The target was a PepSY domain-containing protein from Acinetobacter.

Target sequence: MKFNIKKILTFLTLAISLAFFSNYMTNRDYKKNEKNIAQIFQQDTELHEKYGTIENYKLRKSGWYSGDSQEHTPYYYYHFYIKGNLKDGVIELKTYENQEKYAIKYIQ

Starting antibody Fv, numbered sequentially along each chain: VH: EVQLVQSGPELKKPGASVKVSCKASGYTFTDGFMNWVRQAPGQGLEWMGWIDTDTGETTYADDFKGRFVFSLDTSVSTAYLQISSLKAEDTAVYYCERDATGDNWGQGTLVTVSS VL: DIQVTQSPSSLSASVGDRVTITCITSTDVEYFLNWYQQKPGKVPKLLISGASSLQPGVPSRFSGSGSGTDFTLTISSLQPEDVATYYCLQFSPQYDTFGQGTKVEIK

Predicted complex (target, then binder):
Amino acid sequence: MKFNIKKILTFLTLAISLAFFSNYMTNRDYKKNEKNIAQIFQQDTELHEKYGTIENYKLRKSGWYSGDSQEHTPYYYYHFYIKGNLKDGVIELKTYENQEKYAIKYIQ
Amino acid sequence: EVQLVQSGPELKKPGASVKVSCKASGYTFTDGFMNWVRQAPGQGLEWMGWIDTDTGETTYADDFKGRFVFSLDTSVSTAYLQISSLKAEDTAVYYCERDATGDNWGQGTLVTVSS
Amino acid sequence: DIQVTQSPSSLSASVGDRVTITCITSTDVEYFLNWYQQKPGKVPKLLISGASSLQPGVPSRFSGSGSGTDFTLTISSLQPEDVATYYCLQFSPQYDTFGQGTKVEIK
């Protein structure tokens, strides 16, 4: 039995391409809002009241919610681990297309 | 106070299935992630993966892709771990744990797989 | 897949001794490493979050340091109630990994 090297290489190339596309789409959402997110973490007073100065933060997961028929608007959501000088924690940050609105839910 | 209460110990034969439950109280169940952690007798802790308790999205560690399935019933604030085609090496204590930065662990569920 | 190497695997020390446990990760995890204590027959307990942040109710003799790939848990003066197995946990965007554990005993 003869293995078809070209078919194997084509399949591997496709699998690698799909993995890169998935990673690209995830990173694109974060990069699109990265500066706005950094500004929020620098300036939000309630966040600083809870955690102090934000020393570092790490994106755990992000996504996009398209809204529903009950007048909820679309938003991006981000789960962050927060390292602050008073306390560490976990938040969900929601941001909207206009970039003037955001909401923080304190998980921990 | 936050509590994670797991189902009781299970004794199973190889080839069977088991479903471990983890009922959460004292916080909003859909806010965050639930981790599952395994500890075989006399061995260390192994992270198995997590489930997003809002969306149901799952991530499994490499060694736990296949026979291990996380699920939820948000109406009763409960996370589940199902193990199919049980093997002797699945004998362990299984913990649920709320978020990596939290200090909320279930009491553990011993699953014993013996012929 | 991120490897975490914890050392030593076990140690025995006298009450009052300074104890040091290390974790080395295969990639840079910044400050995102936790330390857990598991006493015999008990569930794990979070001691230190984010490499260095001491959890409420944890005695001040426990401290954590490090960033990147090299992390240290220190017990400045070992007490009898510190007999336990200690684990580090790295957390990355997709995967967590526990160290193998360090069993601490009293001489």

All structures and outcomes here came from model predictions, and none from experiment.

With light-chain Y31F/P93R, the binder's predicted hold on the target loosened relative to the starting design. Y31 in CDR-L1 had rested against target K83, and P93 in CDR-L3 against target K58. The mutant could not be placed reliably. An arginine beside K58 may have been repelled, but the two mutations were not separated.

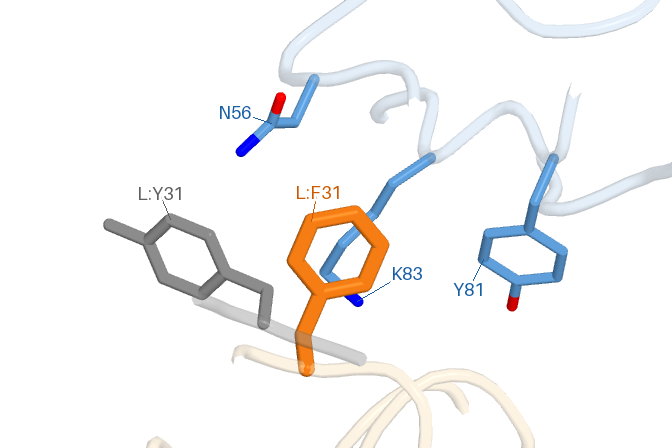
Light-chain Y31F near target N56, Y81 and K83, with the old side chain gray, the new one orange and target residues blue. Dashes in these pictures mark polar contacts in a single prediction; some don't hold up in repeat predictions, and the text doesn't count them.

Light-chain Y31F/S53T/S92D, compared with the starting design, produced tighter predicted binding. F31 lay against target N56 as well as K83. In CDR-L2, T53 kept serine's hydrogen bonds to target K83 and D88 and added packing against D88, plausibly through its methyl group. Position 92 lost a backbone hydrogen bond to target R60 and only grazed K58, though its new charge may have suited that basic patch. The three were carried forward together as the running best.

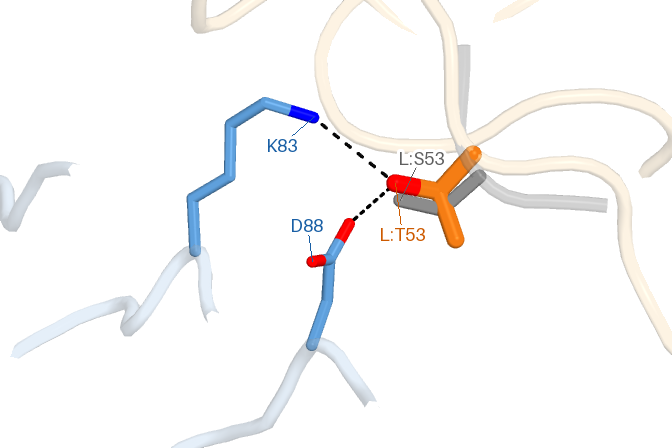
Light-chain S53T with target K83 and D88.

When the binder took on heavy-chain A100V and light-chain N34D, its predicted engagement was severely impaired. A100 in CDR-H3 had made no lasting contact, and N34 in CDR-L1 had only brushed target Y81. No dependable pose emerged, and those sparse contacts did not explain the loss.

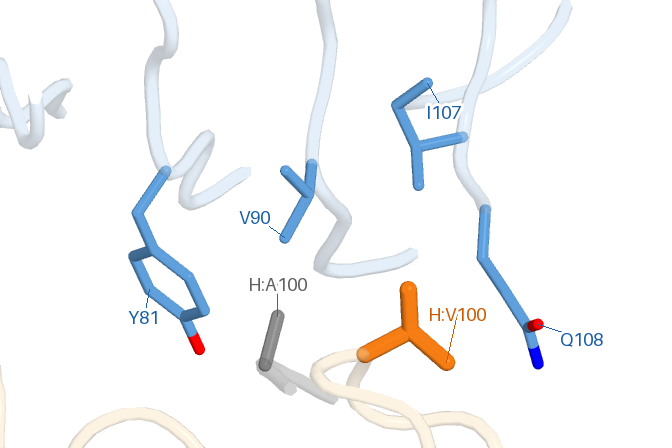
Heavy-chain A100V near target Y81, V90, I107 and Q108.

With heavy-chain D31N, the modelled hold loosened sharply. D31 in CDR-H1 had lain against target K105 and I107 and formed a salt bridge with K105. The mutant had no trustworthy pose. Since asparagine keeps roughly the shape of aspartate without its charge, the salt bridge was probably important.

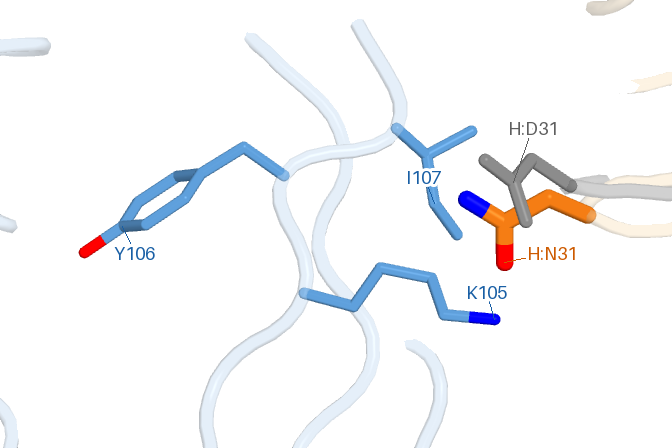
Heavy-chain D31N, overlaid on the earlier design's pose, near target K105, Y106 and I107.

Light-chain S49G/S52H, compared with the running best, gave looser predicted binding. Framework S49 had hydrogen-bonded to target D88, and S52 in CDR-L2 to target K83. The mutant's placement was uncertain, but both hydroxyls were gone, suggesting that this polar patch favored at least one of them.

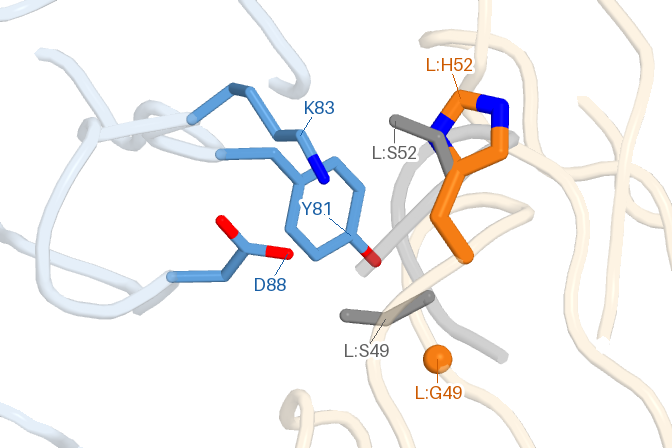
Light-chain S49G/S52H near target Y81, K83 and D88.

Once the binder carried heavy-chain D99Y/G102H, its computed engagement was impaired. Both CDR-H3 residues had made only glancing contact with target Q108, the last residue of that chain. The new rings may have crowded the loop, or the lost charge may have mattered, but no reliable pose was available to tell.

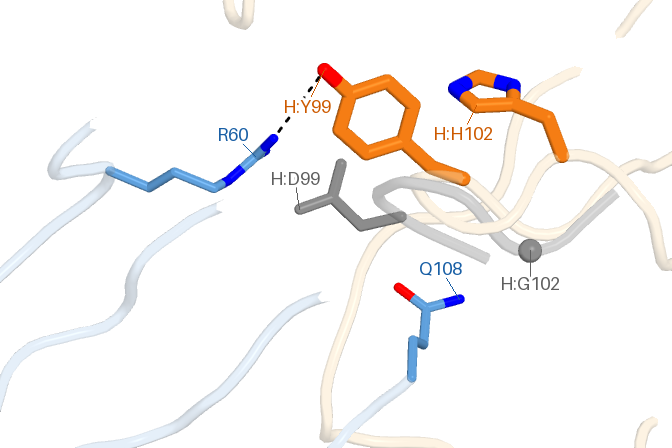
Heavy-chain D99Y/G102H near target R60 and Q108.

With light-chain T53N/P93V, the predicted hold weakened. T53 had hydrogen-bonded to target K83 and D88, while P93 had skimmed target K58, L59 and R60. The mutant did not settle into a clear pose. Asparagine may have fitted the polar patch poorly, or losing proline may have relaxed CDR-L3.

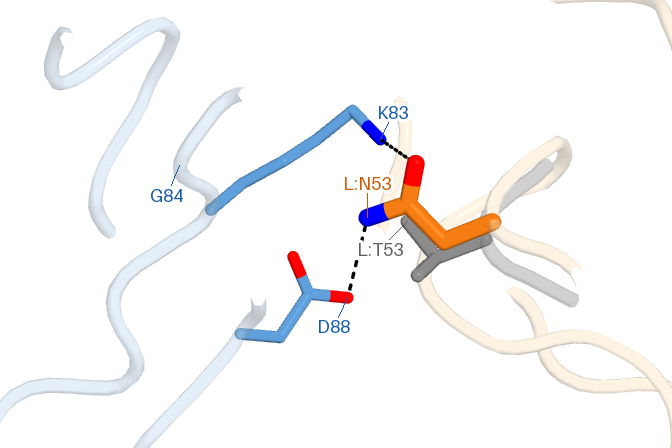
Light-chain T53N near target K83, G84 and D88.

Heavy-chain T101V with light-chain S49A produced looser predicted binding than the running best. T101 in CDR-H3 had leaned on target Y81, and S49 had hydrogen-bonded to target D88. The pose was again unresolved. Both mutants lacking the S49 hydroxyl had fared worse, which hinted at its value, although each carried another mutation.

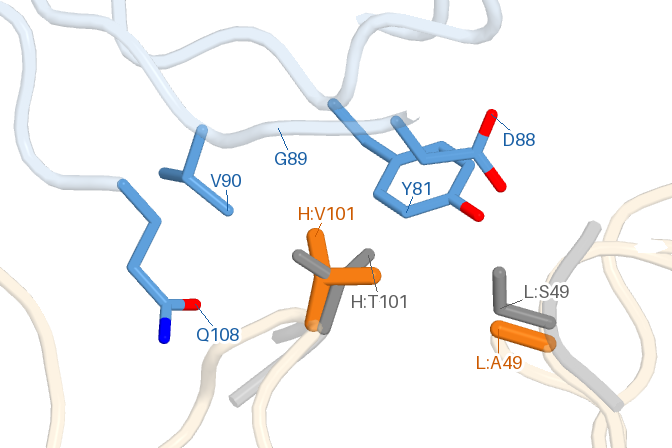
Heavy-chain T101V and light-chain S49A near target Y81, D88, G89, V90 and Q108.

When the binder took on heavy-chain A100V/T101L, its predicted engagement was enhanced. V100 met target R60, where alanine had made no steady contact. L101 kept Y81 and reached target D88, G89, V90 and Q108, so the longer nonpolar side chain seemed to cover strand surface that threonine had missed. Both were carried forward. Valine at 100 was evidently tolerable, casting suspicion on light-chain N34D in the earlier pairing.

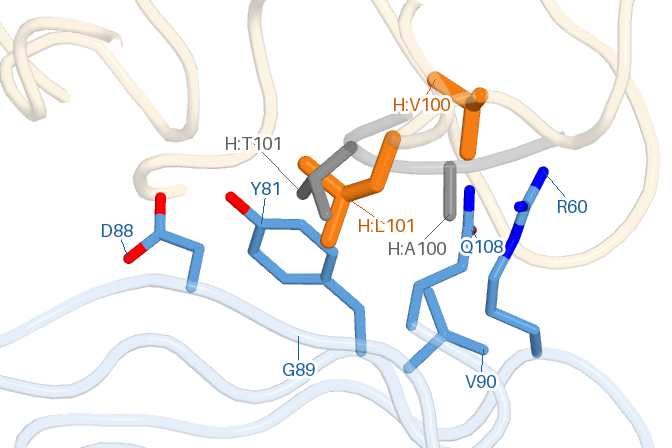
Heavy-chain A100V/T101L with target R60, Y81, D88, G89, V90 and Q108.

With heavy-chain D99L and light-chain D92Y, the computed hold became much looser. In the running best, D99 had formed a salt bridge with target R60, and D92 had sat at the fringe of target K58 and R60. No credible pose was found. Removing two acids facing a basic surface was a likely cause, though added bulk could have contributed.

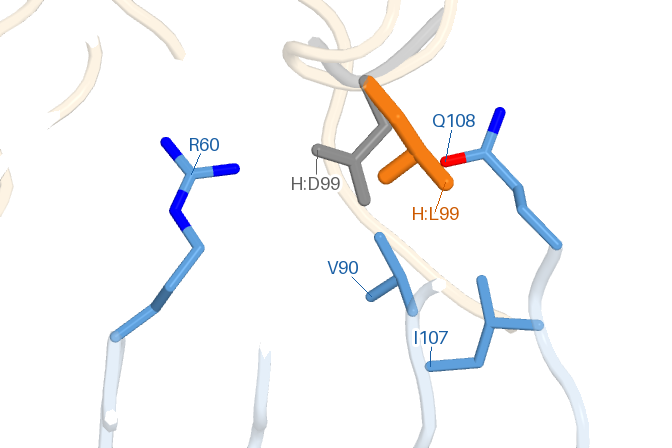
Heavy-chain D99L, overlaid on the earlier design's pose, near target R60, V90, I107 and Q108.

Light-chain F32L, compared with the running best, yielded tighter predicted binding and was kept. F32 in CDR-L1 had covered target Y57, K58 and Y81, whereas L32 touched only K58. Neighboring F31, however, gained contact with target N56, Y57 and Y81. The smaller residue apparently let that ring settle onto the target.

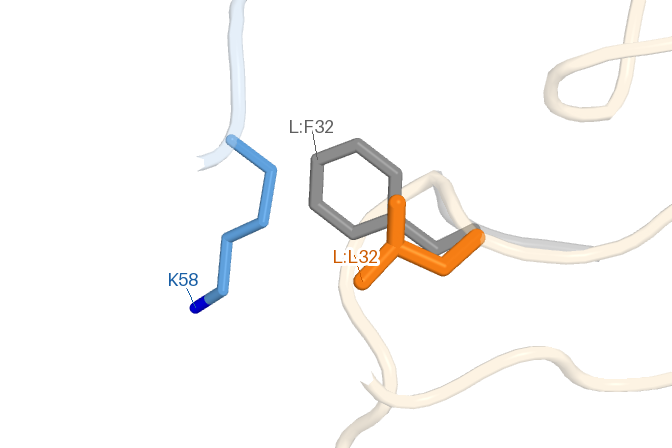
Light-chain F32L with target K58, the old binder overlaid on the new pose.

When the binder took on heavy-chain R98F/D99E/L101Y in CDR-H3, its predicted engagement was roughly preserved. F98 traded arginine's hydrogen bond to the target I107 backbone for packing on that residue. E99 retained the salt bridge to target R60, and Y101 covered much the same surface as leucine. Light-chain E30 and F31 gained contact with target K58, while heavy-chain D54 lost a salt bridge to target K61. Gains and losses seemed to cancel, and the running best stayed.

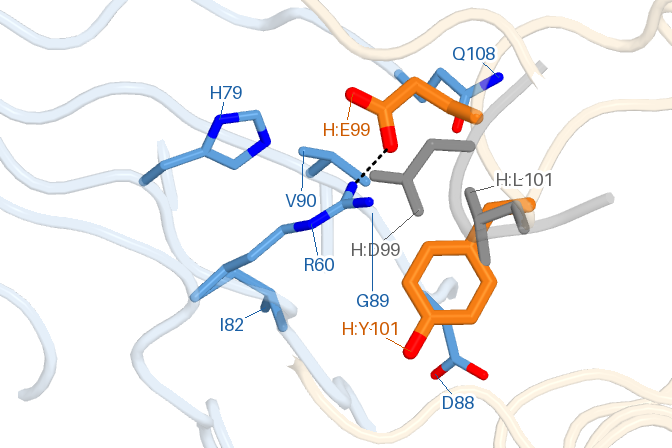
Heavy-chain D99E/L101Y near target R60, H79, D88, G89, V90 and Q108.

With heavy-chain D52E and light-chain Q94P, the modelled hold tightened. In CDR-H2, the longer E52 kept the salt bridge to target K61 and also lay along that lysine, while heavy-chain E57 replaced D54 as another salt-bridge partner. Position 94 in CDR-L3 had no persistent target contact before or after, so any benefit from proline was presumably indirect, perhaps through loop stiffening. Both entered the running best.

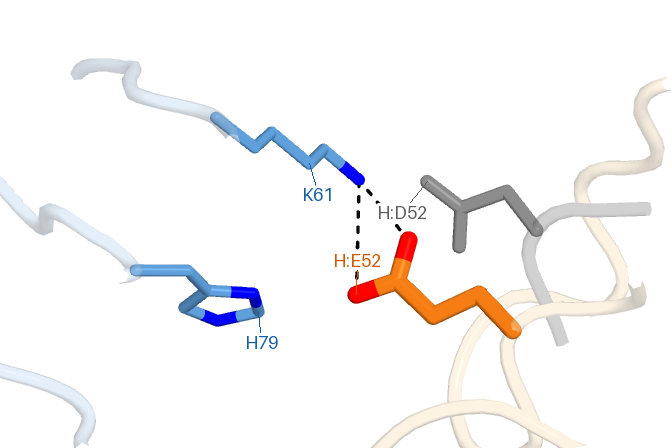
Heavy-chain D52E with target K61 and H79.

Light-chain D92N, compared with the running best, produced about equivalent predicted binding and was not kept. D92 had by then formed a salt bridge with target K58, and N92 replaced it with a hydrogen bond. A neutral polar partner appeared sufficient here.

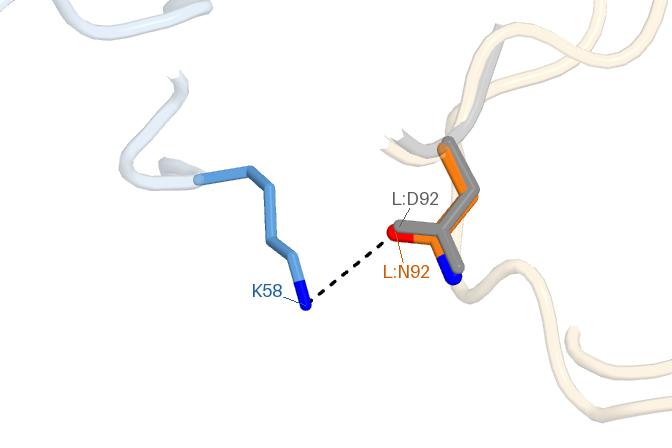
Light-chain D92N with target K58.

Once the binder carried heavy-chain L101G and light-chain D92S, its expected engagement was impaired. G101 retained a backbone hydrogen bond to target Q108 but gave up leucine's packing on D88, G89 and V90. S92, perhaps too short, no longer engaged target K58. Either loss could have accounted for the decline.

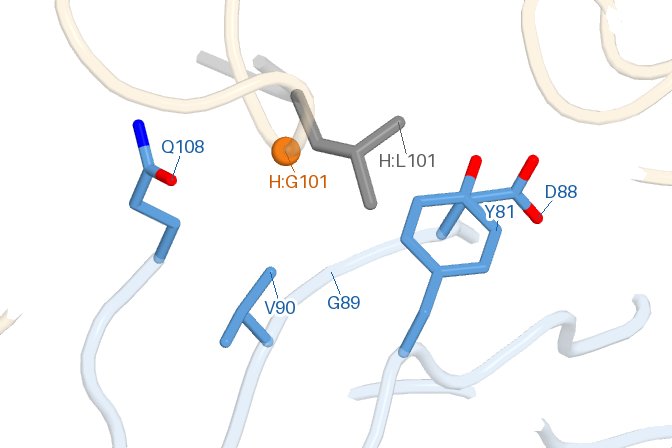
Heavy-chain L101G near target Y81, D88, G89, V90 and Q108.

With heavy-chain D31A/R98S, the predicted hold loosened greatly. A31 lost the salt bridge to target K105 and scarcely reached I107. S98 lost the hydrogen bonds to target I107 and Q108, and heavy-chain L101 and G102 also released Q108. The result echoed D31N, though shrinking position 98 may have added to the damage.

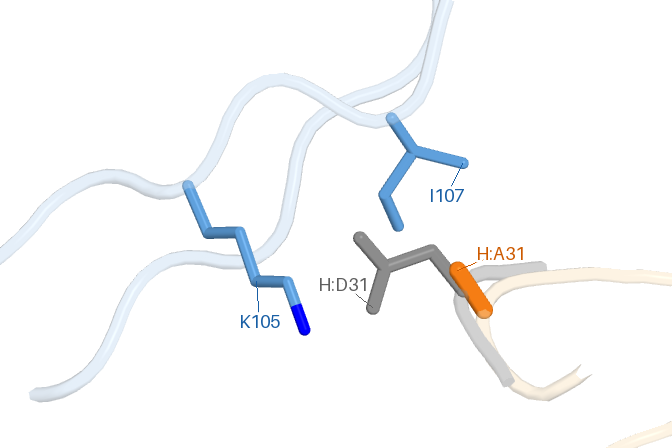
Heavy-chain D31A near target K105 and I107.

The best design overall carried heavy-chain D52E/A100V/T101L and light-chain Y31F/F32L/S53T/S92D/Q94P. It was predicted to bind far better than the start, with a confidently modelled interface.

Final sequence: VH: EVQLVQSGPELKKPGASVKVSCKASGYTFTDGFMNWVRQAPGQGLEWMGWIETDTGETTYADDFKGRFVFSLDTSVSTAYLQISSLKAEDTAVYYCERDVLGDNWGQGTLVTVSS VL: DIQVTQSPSSLSASVGDRVTITCITSTDVEFLLNWYQQKPGKVPKLLISGASTLQPGVPSRFSGSGSGTDFTLTISSLQPEDVATYYCLQFDPPYDTFGQGTKVEIK

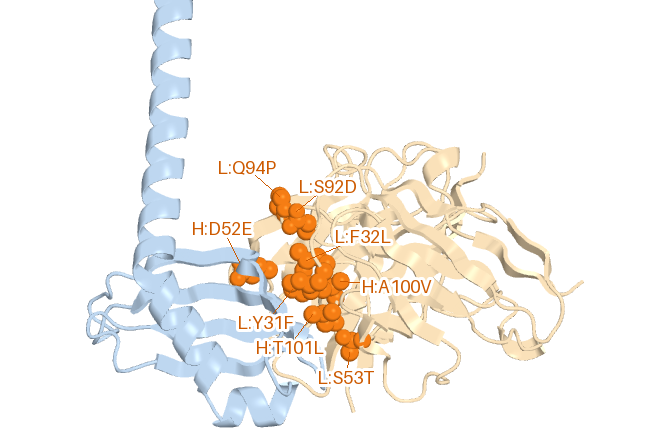
The whole final complex, with the target pale blue, the binder pale orange and side chains differing from the start shown as orange spheres.

The predictions favored acidic residues facing the target's basic strands: heavy-chain D31 at K105, an acid at heavy-chain 99 for R60, and heavy-chain E52 and E57 at K61. For target K58, either aspartate or asparagine served at light-chain 92. They also favored a large side chain at heavy-chain 101 over target D88, G89 and V90, CDR-H3 backbone hydrogen bonds to Q108, and light-chain F31 across N56, Y57 and Y81 with the smaller L32 beside it. Small hydroxyl residues at light-chain 49, 52 and 53 suited target K83 and D88.

The clearest change to avoid was removing the charge at heavy-chain 31. On evidence from combined mutations only, the predictions also disfavored losing those light-chain hydroxyls, replacing light-chain P93, introducing light-chain N34D, removing the acid at heavy-chain 99, and putting very small residues at heavy-chain 98 or 101.